The binder covers a patch of the target built from exposed strands and the loops between them, with greasy and aromatic side chains at its center and polar groups around the rim. The target is the PorV domain-containing protein of the type IX secretion system from Porphyromonadaceae, and the binder is a 67-residue helical minibinder. No binding was measured in the laboratory: the structures and the outcomes below were all computed.

Target sequence: MNQKTILTALTLCALGGSLQAQAQEAKYFNPVTAAVPSLQITPDARAAGMGDQGTSTTPDPYSQYWNPAKFAFITSKAGFTLGYTPWLSRLVSDIALMQVSGYMKLGEDDRQALGASLRYFTMGKLPSWDASGRSLGEAHPNEFAIDASYSRKLSESYSMAVALRYIHSDQGTKEQGNNPGSALTADISGYLRKYISIGSAESLWSLGFNVRNIGSKISFDGGTTSSFVPANLGIGTGLLYPIDELNMISLNVEANKLLVPTPPLGDAKKAEEYQKISAVSGIFRSFTDAPGGFSEELKEVHWSIGAEYNYNDKFFMRAGYSYLHPTKGNLQAFTAGAGFRISAFRVDASYLMSTISDNPLDQTLRFNLAFDIEGLRSLFK

Starting binder, the first baseline: MKLEDMGKTGNPYYTLFRYLFLKYKHLKRKVEEEGEDLEDELKEAKKKLRMAIKHYLQFAEFDPEVD

Modelled complex:
């Protein structure tokens, strides 16, 4: 879009290397932040159990969030999911993310698919008081998003997808001049899978990418100021290895990076200039704009590694680890997950075990129910 | 980034942190100034506020010298 802005960002990145040395002498903590943070909450227990990744994992009904290109390779003609995630339960019991999603295959040879989802995030009722102890009423923060996707096989090994998303956020601070905001975003994604030989076993190697939430900034004050939505690049790879006819194990690694410019440090003029960066320019600048240079840019990557054991496509066990550098957010945790397939239904759950003491995300539980049409038809013949 | 600027970035965690902070201050006043028997509630509110400060450090600018 703005080539001059892109060139300026590349020039500033070259200069930022020297500023990194000076910034590292102070107590350094500069996370990348975005509006509508509920968009970053993992909605499904499969991905959560694998350390918050789903871009390169095998196709499943949960693919709408992680990589809808996977729907082009899914075998069932249609399905849908329900999800419930209590969030920050150690702080407030009424915070939760709820989601519903679905997909359907199109065409006689099932090379195309449509997907859709709705996600709803709420913090319930949050009372407020003034300095003298009098009640000021209650805040009701909530956010939701609706999206739709189209995916298509481009070859027998490769698929791509696009998605559109409407976002609504009400942070419950109207008395501070913050009204609800809305935004429109788009995604582009791809998924590659190939069979390869490892020893005597034919294994399935996969690659995936997903660029999520490309679109406008969001405003809570009638457009006077605006904030970045959490645009994100996800890239993953994995291997599904068949131990025998009933037992399969997979290993996946994924990197996710917010495509949001790194906030400037300690300067009101730089903060004002940061506010003026467009969403598109911000995506390109996000790779080169960290005050600490390339070293700091690498620390903005959220890493996930995970494994899944699959017994006869009926029982699943998962373990994972997620890592974000402490200067960028202190996000380090082990995860575990389990799933059962019973006829047309699949039930999945996950559990998070933080390595950081007093982490309010510790012990986070997720629950999902999934259906597919093939399983439903098998009940009726 | 200051706590109040966090609210303008569309971050509902500002609203949550503000609630926990005000609840703690409200209970502290009732126990210490009004003599009410709410010590268990105050202890829990303090613990939750401490946890929220750690969560805030994950998602917003860190400033340990503000307190």

Most of the modelled contacts came from the binder's second helix. Its Pro12, Tyr13 and Leu16 lay near the target's Pro37, Leu88, Ile95 and Met123. Further along, Tyr19, Lys23 and His26 lined up on the target's Trp129. The third helix added Met51, which packed on Arg90, Leu91, Asp358 and Pro360 of the target, and His55, which packed on Pro360 and Leu361. Near the start of the chain, the backbones of Gly7 and Asn11 hydrogen-bonded to the target's Gln171.

## G7S

G7S, applied to this binder, was predicted to yield a binder of the target equivalent to the baseline, which stayed unchanged. Gly7 sits in the short first helix, where its backbone had hydrogen-bonded to the target's Gln171. In the mutant, the backbone of Ser7 bonded to the target's Asn178 instead. One polar contact replaced another, which probably explains the even result.

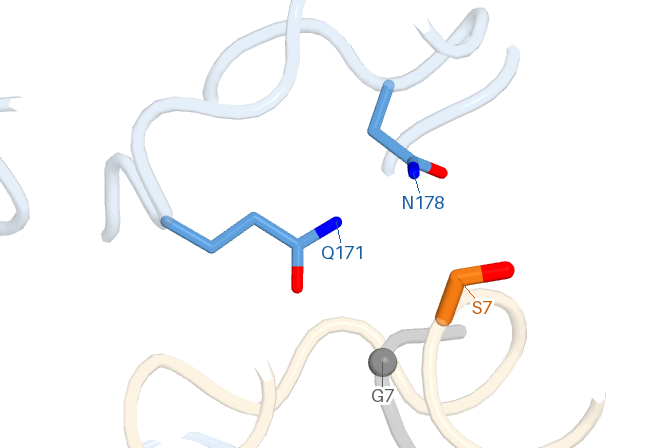
G7S, with the old side chain in gray, the new one in orange and the target's Gln171 and Asn178 in blue. Throughout, dashed lines are the polar contacts of just the one model drawn; a bond that most other predictions lack is treated as absent in the text.

## H55Q

H55Q was computed to make binding no different, and the baseline was kept. His55, on the third helix, had packed on the target's Pro360 and Leu361; Gln55 kept only Pro360. Elsewhere, the binder's Arg29 side chain gained a hydrogen bond to the backbone of the target's Ser132, while Gly7 lost its bond to Gln171. Glutamine lacks histidine's ring, but it was apparently large enough to hold part of the contact.

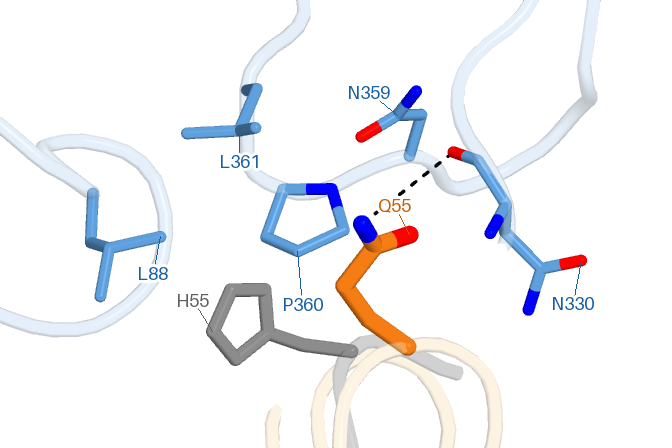
H55Q beside the target's Leu88, Asn330, Asn359, Pro360 and Leu361.

## M1R

The predicted binding outcome for M1R, with the baseline as the point of comparison, was a loss, so the mutation was dropped. Residue 1 lies in the loose start of the chain and had no steady contact with the target as either methionine or arginine. The one recorded change was elsewhere: the binder's Phe59 came to pack on the target's Lys27. The contacts do not explain the loss.

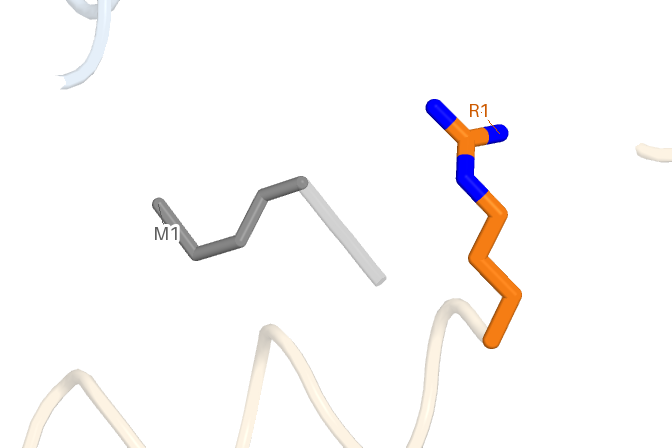
M1R, with the old binder laid onto the new model; no target residue is close enough to be drawn.

## P12I/Y14F/L16I

With P12I/Y14F/L16I present, the binder's hold on the target was expected to stay as it was, and the baseline did not change. All three positions are on the second helix. Pro12 had packed on the target's Pro37, Met123 and Glu143; Ile12 kept Pro37 and picked up Phe121. Ile16 held Ile95 and Met123 but lost Val92. Residue 14 had no steady contact before or after.

The binder also shifted on the surface. Thr15 gained packing on Met123 and His55 gained contacts with Asp358 and Asn359, while Gly7 lost its bond to Gln171. One greasy side chain largely stood in for another, which may be why little changed, but the three effects cannot be separated.

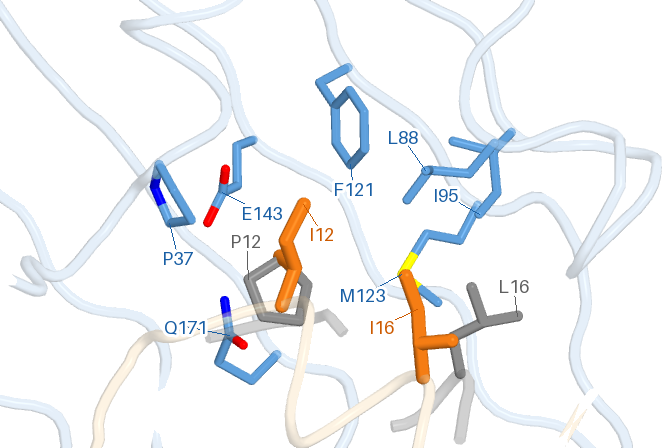
P12I and L16I near the target's Pro37, Leu88, Ile95, Phe121, Met123, Glu143 and Gln171.

## Y19N

For the Y19N mutant, the predicted strength of binding shrank, and the baseline kept its tyrosine. Tyr19, midway along the second helix, had packed on the target's Val92, Leu126, Pro127 and Trp129. With Asn19, the modelling no longer settled on a reliable placement of the binder, so no new contacts can be read. A likely reason is that asparagine is too small and too polar to replace an aromatic ring among such greasy neighbors.

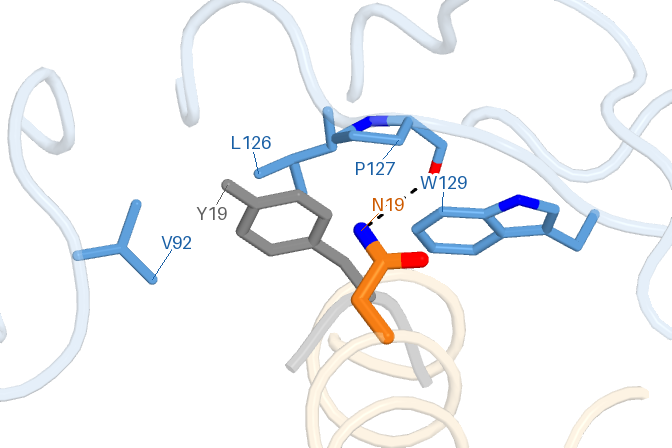
Y19N at the target's Val92, Leu126, Pro127 and Trp129.

## P12N

P12N, applied to this binder, was modelled as yielding a binder equivalent to the baseline, which again stood. Asn12 packed on the target's Pro37 and Phe121, and its side chain hydrogen-bonded to Glu143, a residue that Pro12 had only packed on. The binder shifted, Leu16 gained packing on Leu91, and Gly7 lost its bond to Gln171. The new polar contact may have been offset by what was lost around it.

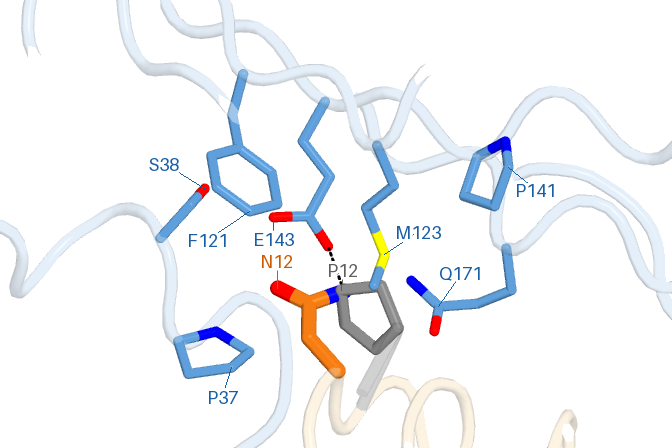
P12N with the target's Pro37, Ser38, Phe121, Met123, Pro141, Glu143 and Gln171.

## P12L

P12L was predicted to make binding no different, so Pro12 remained in the baseline. Leu12 packed on the target's Phe121, Met123, Glu143 and Gln171, giving up Pro37, and the binder moved somewhat. As with isoleucine, a medium-sized greasy side chain found neighbors here without a predicted benefit. It seems to have exchanged contacts rather than reached new ground.

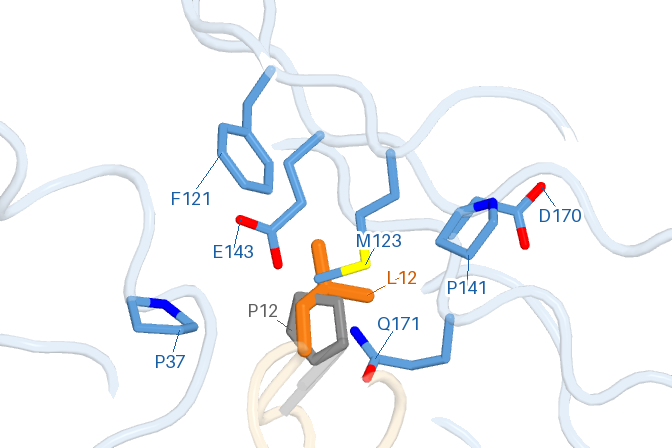
P12L among the target's Pro37, Phe121, Met123, Pro141, Glu143, Asp170 and Gln171.

## P12Y

The computed binding outcome for P12Y, with the baseline as the point of comparison, was a gain, and the mutant became the new baseline. Tyr12 packed on the target's Pro37, Ser38, Ile41, Trp87, Leu88 and Phe121, and also hydrogen-bonded to Trp87. The binder shifted, and there were costs: Tyr13 lost its own bond to Trp87, Leu20 lost its packing on Leu91, and Gly7 lost Gln171. Leu16 gained Leu91.

Tyrosine was the only aromatic residue tried here. Its large ring and polar group plausibly suit a pocket that offers both greasy surface and a bonding partner, which isoleucine, leucine and asparagine each met only in part.

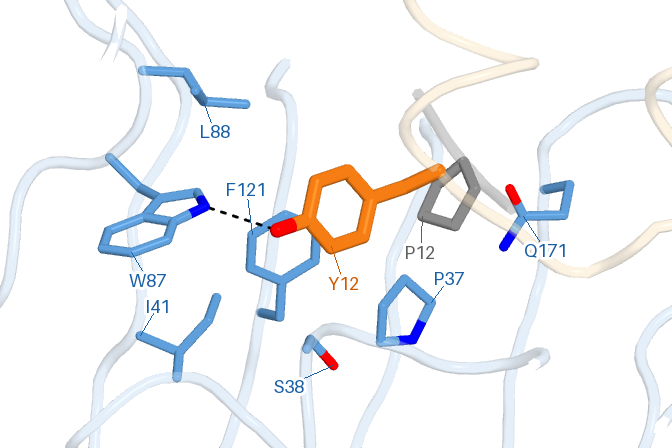
P12Y with the target's Pro37, Ser38, Ile41, Trp87, Leu88, Phe121 and Gln171.

## L20F/M51G/F62Y

With L20F/M51G/F62Y added to the P12Y baseline, the binder's hold on the target was expected to loosen, and none of the three was kept. Leu20 had only grazed the target's Leu91, whereas Phe20 packed on both Leu91 and Val92. Met51 had packed on Arg90, Leu91, Asp358 and Pro360; Gly51 touched nothing steadily. Residue 62 had no steady contact in either form.

Tyr12 gained Met123 but lost Ile41, and Tyr19 lost Val92. Glycine has no side chain to fill the space methionine left, so M51G is a reasonable suspect, though no mutant tested it alone.

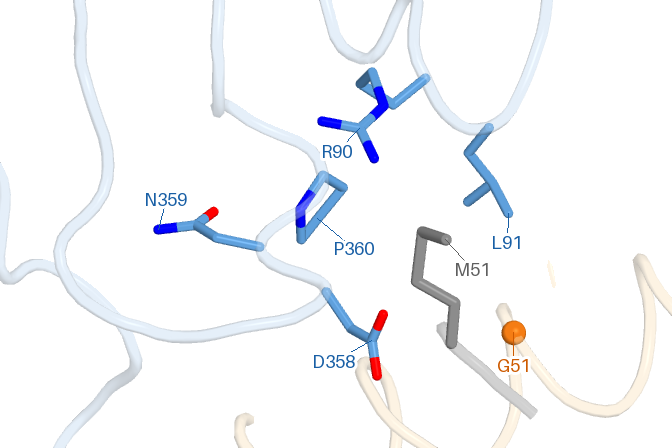
M51G at the target's Arg90, Leu91, Asp358, Asn359 and Pro360.

## E34D/A52F

For the E34D/A52F mutant, the predicted strength of binding grew, and both mutations joined P12Y in the baseline. Residue 34, near the end of the second helix, had no steady contact as glutamate or aspartate. On the third helix, Ala52 and Phe52 alike made only marginal contact with the target's Leu91. The binder shifted, and the listed changes were losses: Tyr12 from Leu88, and Leu16 from Leu91 and Val92. The contacts therefore do not explain the gain, nor show which mutation mattered.

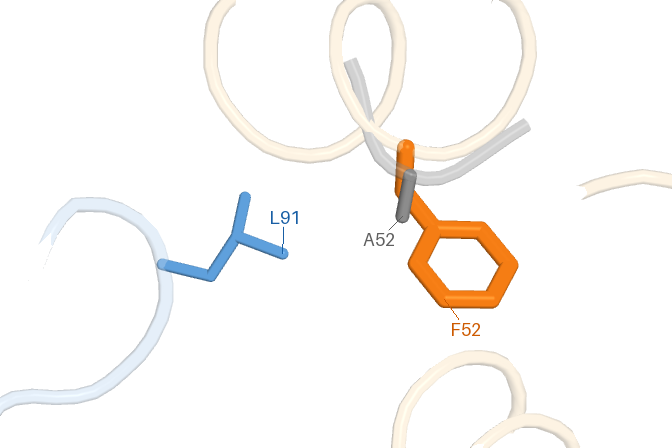
A52F beside the target's Leu91.

## Y56F

Y56F, applied to this binder, was predicted to yield a looser binder of the target, so Tyr56 was retained. In the loop after the third helix, Tyr56 had packed on the target's Leu88 and Pro360; Phe56 kept only Pro360. The binder shifted, and the backbone of His55 lost a hydrogen bond to Asn330. Two new contacts, the binder's Phe21 on the target's Ile6 and Gln58 on Phe29, evidently did not compensate. The mutation removes only a hydroxyl, so that polar group may matter here, although no hydrogen bond from it was seen.

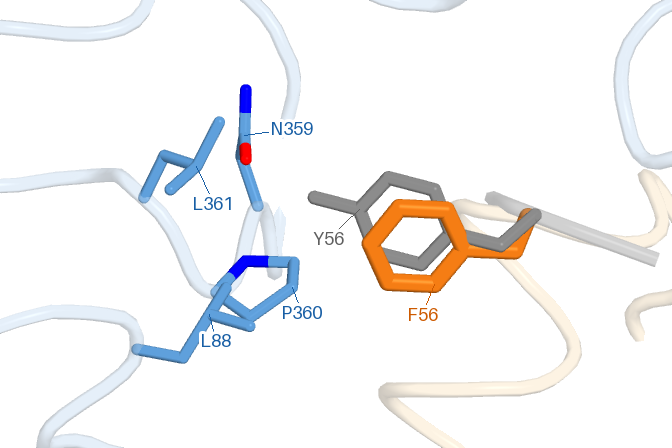
Y56F with the target's Leu88, Asn359, Pro360 and Leu361.

## L57K

L57K was computed to make binding stronger, and it was carried into the baseline. In the same loop, Leu57 had merely brushed the target's Phe29, while Lys57 packed on it. Lysine is longer, and its positive charge can sit favorably against an aromatic ring, which probably accounts for the better contact.

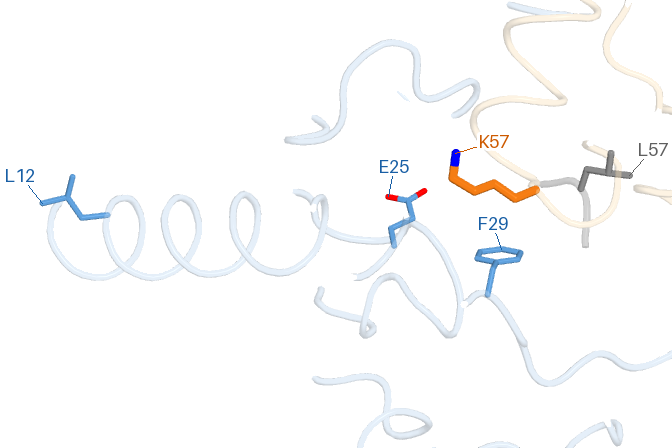
L57K near the target's Leu12, Glu25 and Phe29.

## T15V/I53M/A60K

The predicted binding outcome for T15V/I53M/A60K, with the baseline as the point of comparison, was a wash, and the baseline was left alone. Thr15, on the second helix, had packed on the target's Pro141 and hydrogen-bonded to Gln171. Val15 packed on Gln171 but could not form that bond with its greasy side chain. Residues 53 and 60 made no steady contact in either form. Gln58 gained packing on Phe29, which may have balanced the loss at residue 15.

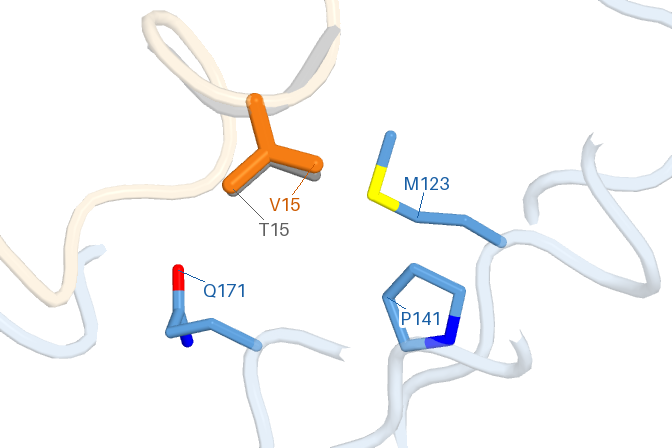
T15V with the target's Met123, Pro141 and Gln171.

## I53M/K57R/P64D

With I53M/K57R/P64D present, the binder's hold on the target was expected to tighten, and all three mutations entered the baseline. Arg57 kept the packing on the target's Phe29 that Lys57 had made, as might be expected of another long, positively charged side chain. Residues 53 and 64 had no steady contact before or after. Nearby, Tyr56 gained packing on Pro360 and Gln58 on Phe29. These fit a firmer loop contact, but the gain cannot be assigned to any one mutation.

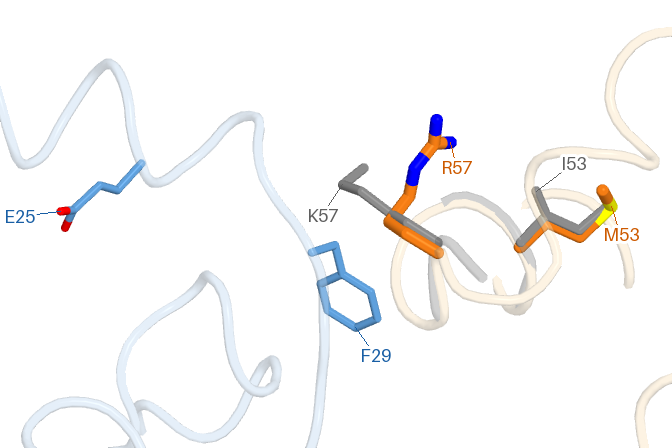
K57R and I53M, with the target's Glu25 and Phe29.

## The best design

This last mutant was the best overall, and was predicted to bind far better than the starting binder. It carries P12Y/E34D/A52F/I53M/L57R/P64D.

Final binder: MKLEDMGKTGNYYYTLFRYLFLKYKHLKRKVEEDGEDLEDELKEAKKKLRMFMKHYRQFAEFDDEVD

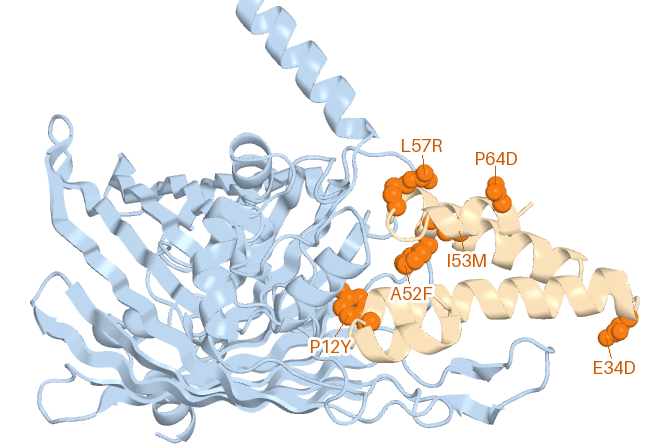
The whole final complex, with the target in pale blue, the binder in pale orange and the side chains that differ from the start as orange spheres.

## What this target wants from a binder

The predictions favor a second helix that presents aromatic and greasy side chains to the target. Position 12 is the clearest case: tyrosine, beside Pro37, Trp87 and Phe121, was favored over proline, while isoleucine (tested in a group), leucine and asparagine brought no advantage. At position 19, a tyrosine suits the cluster of Val92, Leu126, Pro127 and Trp129, and a small polar residue such as asparagine is best avoided. Leu16 supports this face against Ile95 and Met123, and Lys23 and His26 extend it over Trp129.

On the third helix, a side chain with some bulk at position 51 looks worthwhile next to Arg90, Asp358 and Pro360; glycine there came with a predicted loss, though in a group. Position 55 accepted glutamine in place of histidine. In the following loop, the predictions favor tyrosine over phenylalanine at 56 and a long, positively charged residue at 57, against Phe29. Lysine earned that on its own; arginine did so only in company.

Some lessons stay open. The gains that came with E34D/A52F and the loss with M1R have no visible cause in the contacts, so residues away from the interface should not be assumed neutral.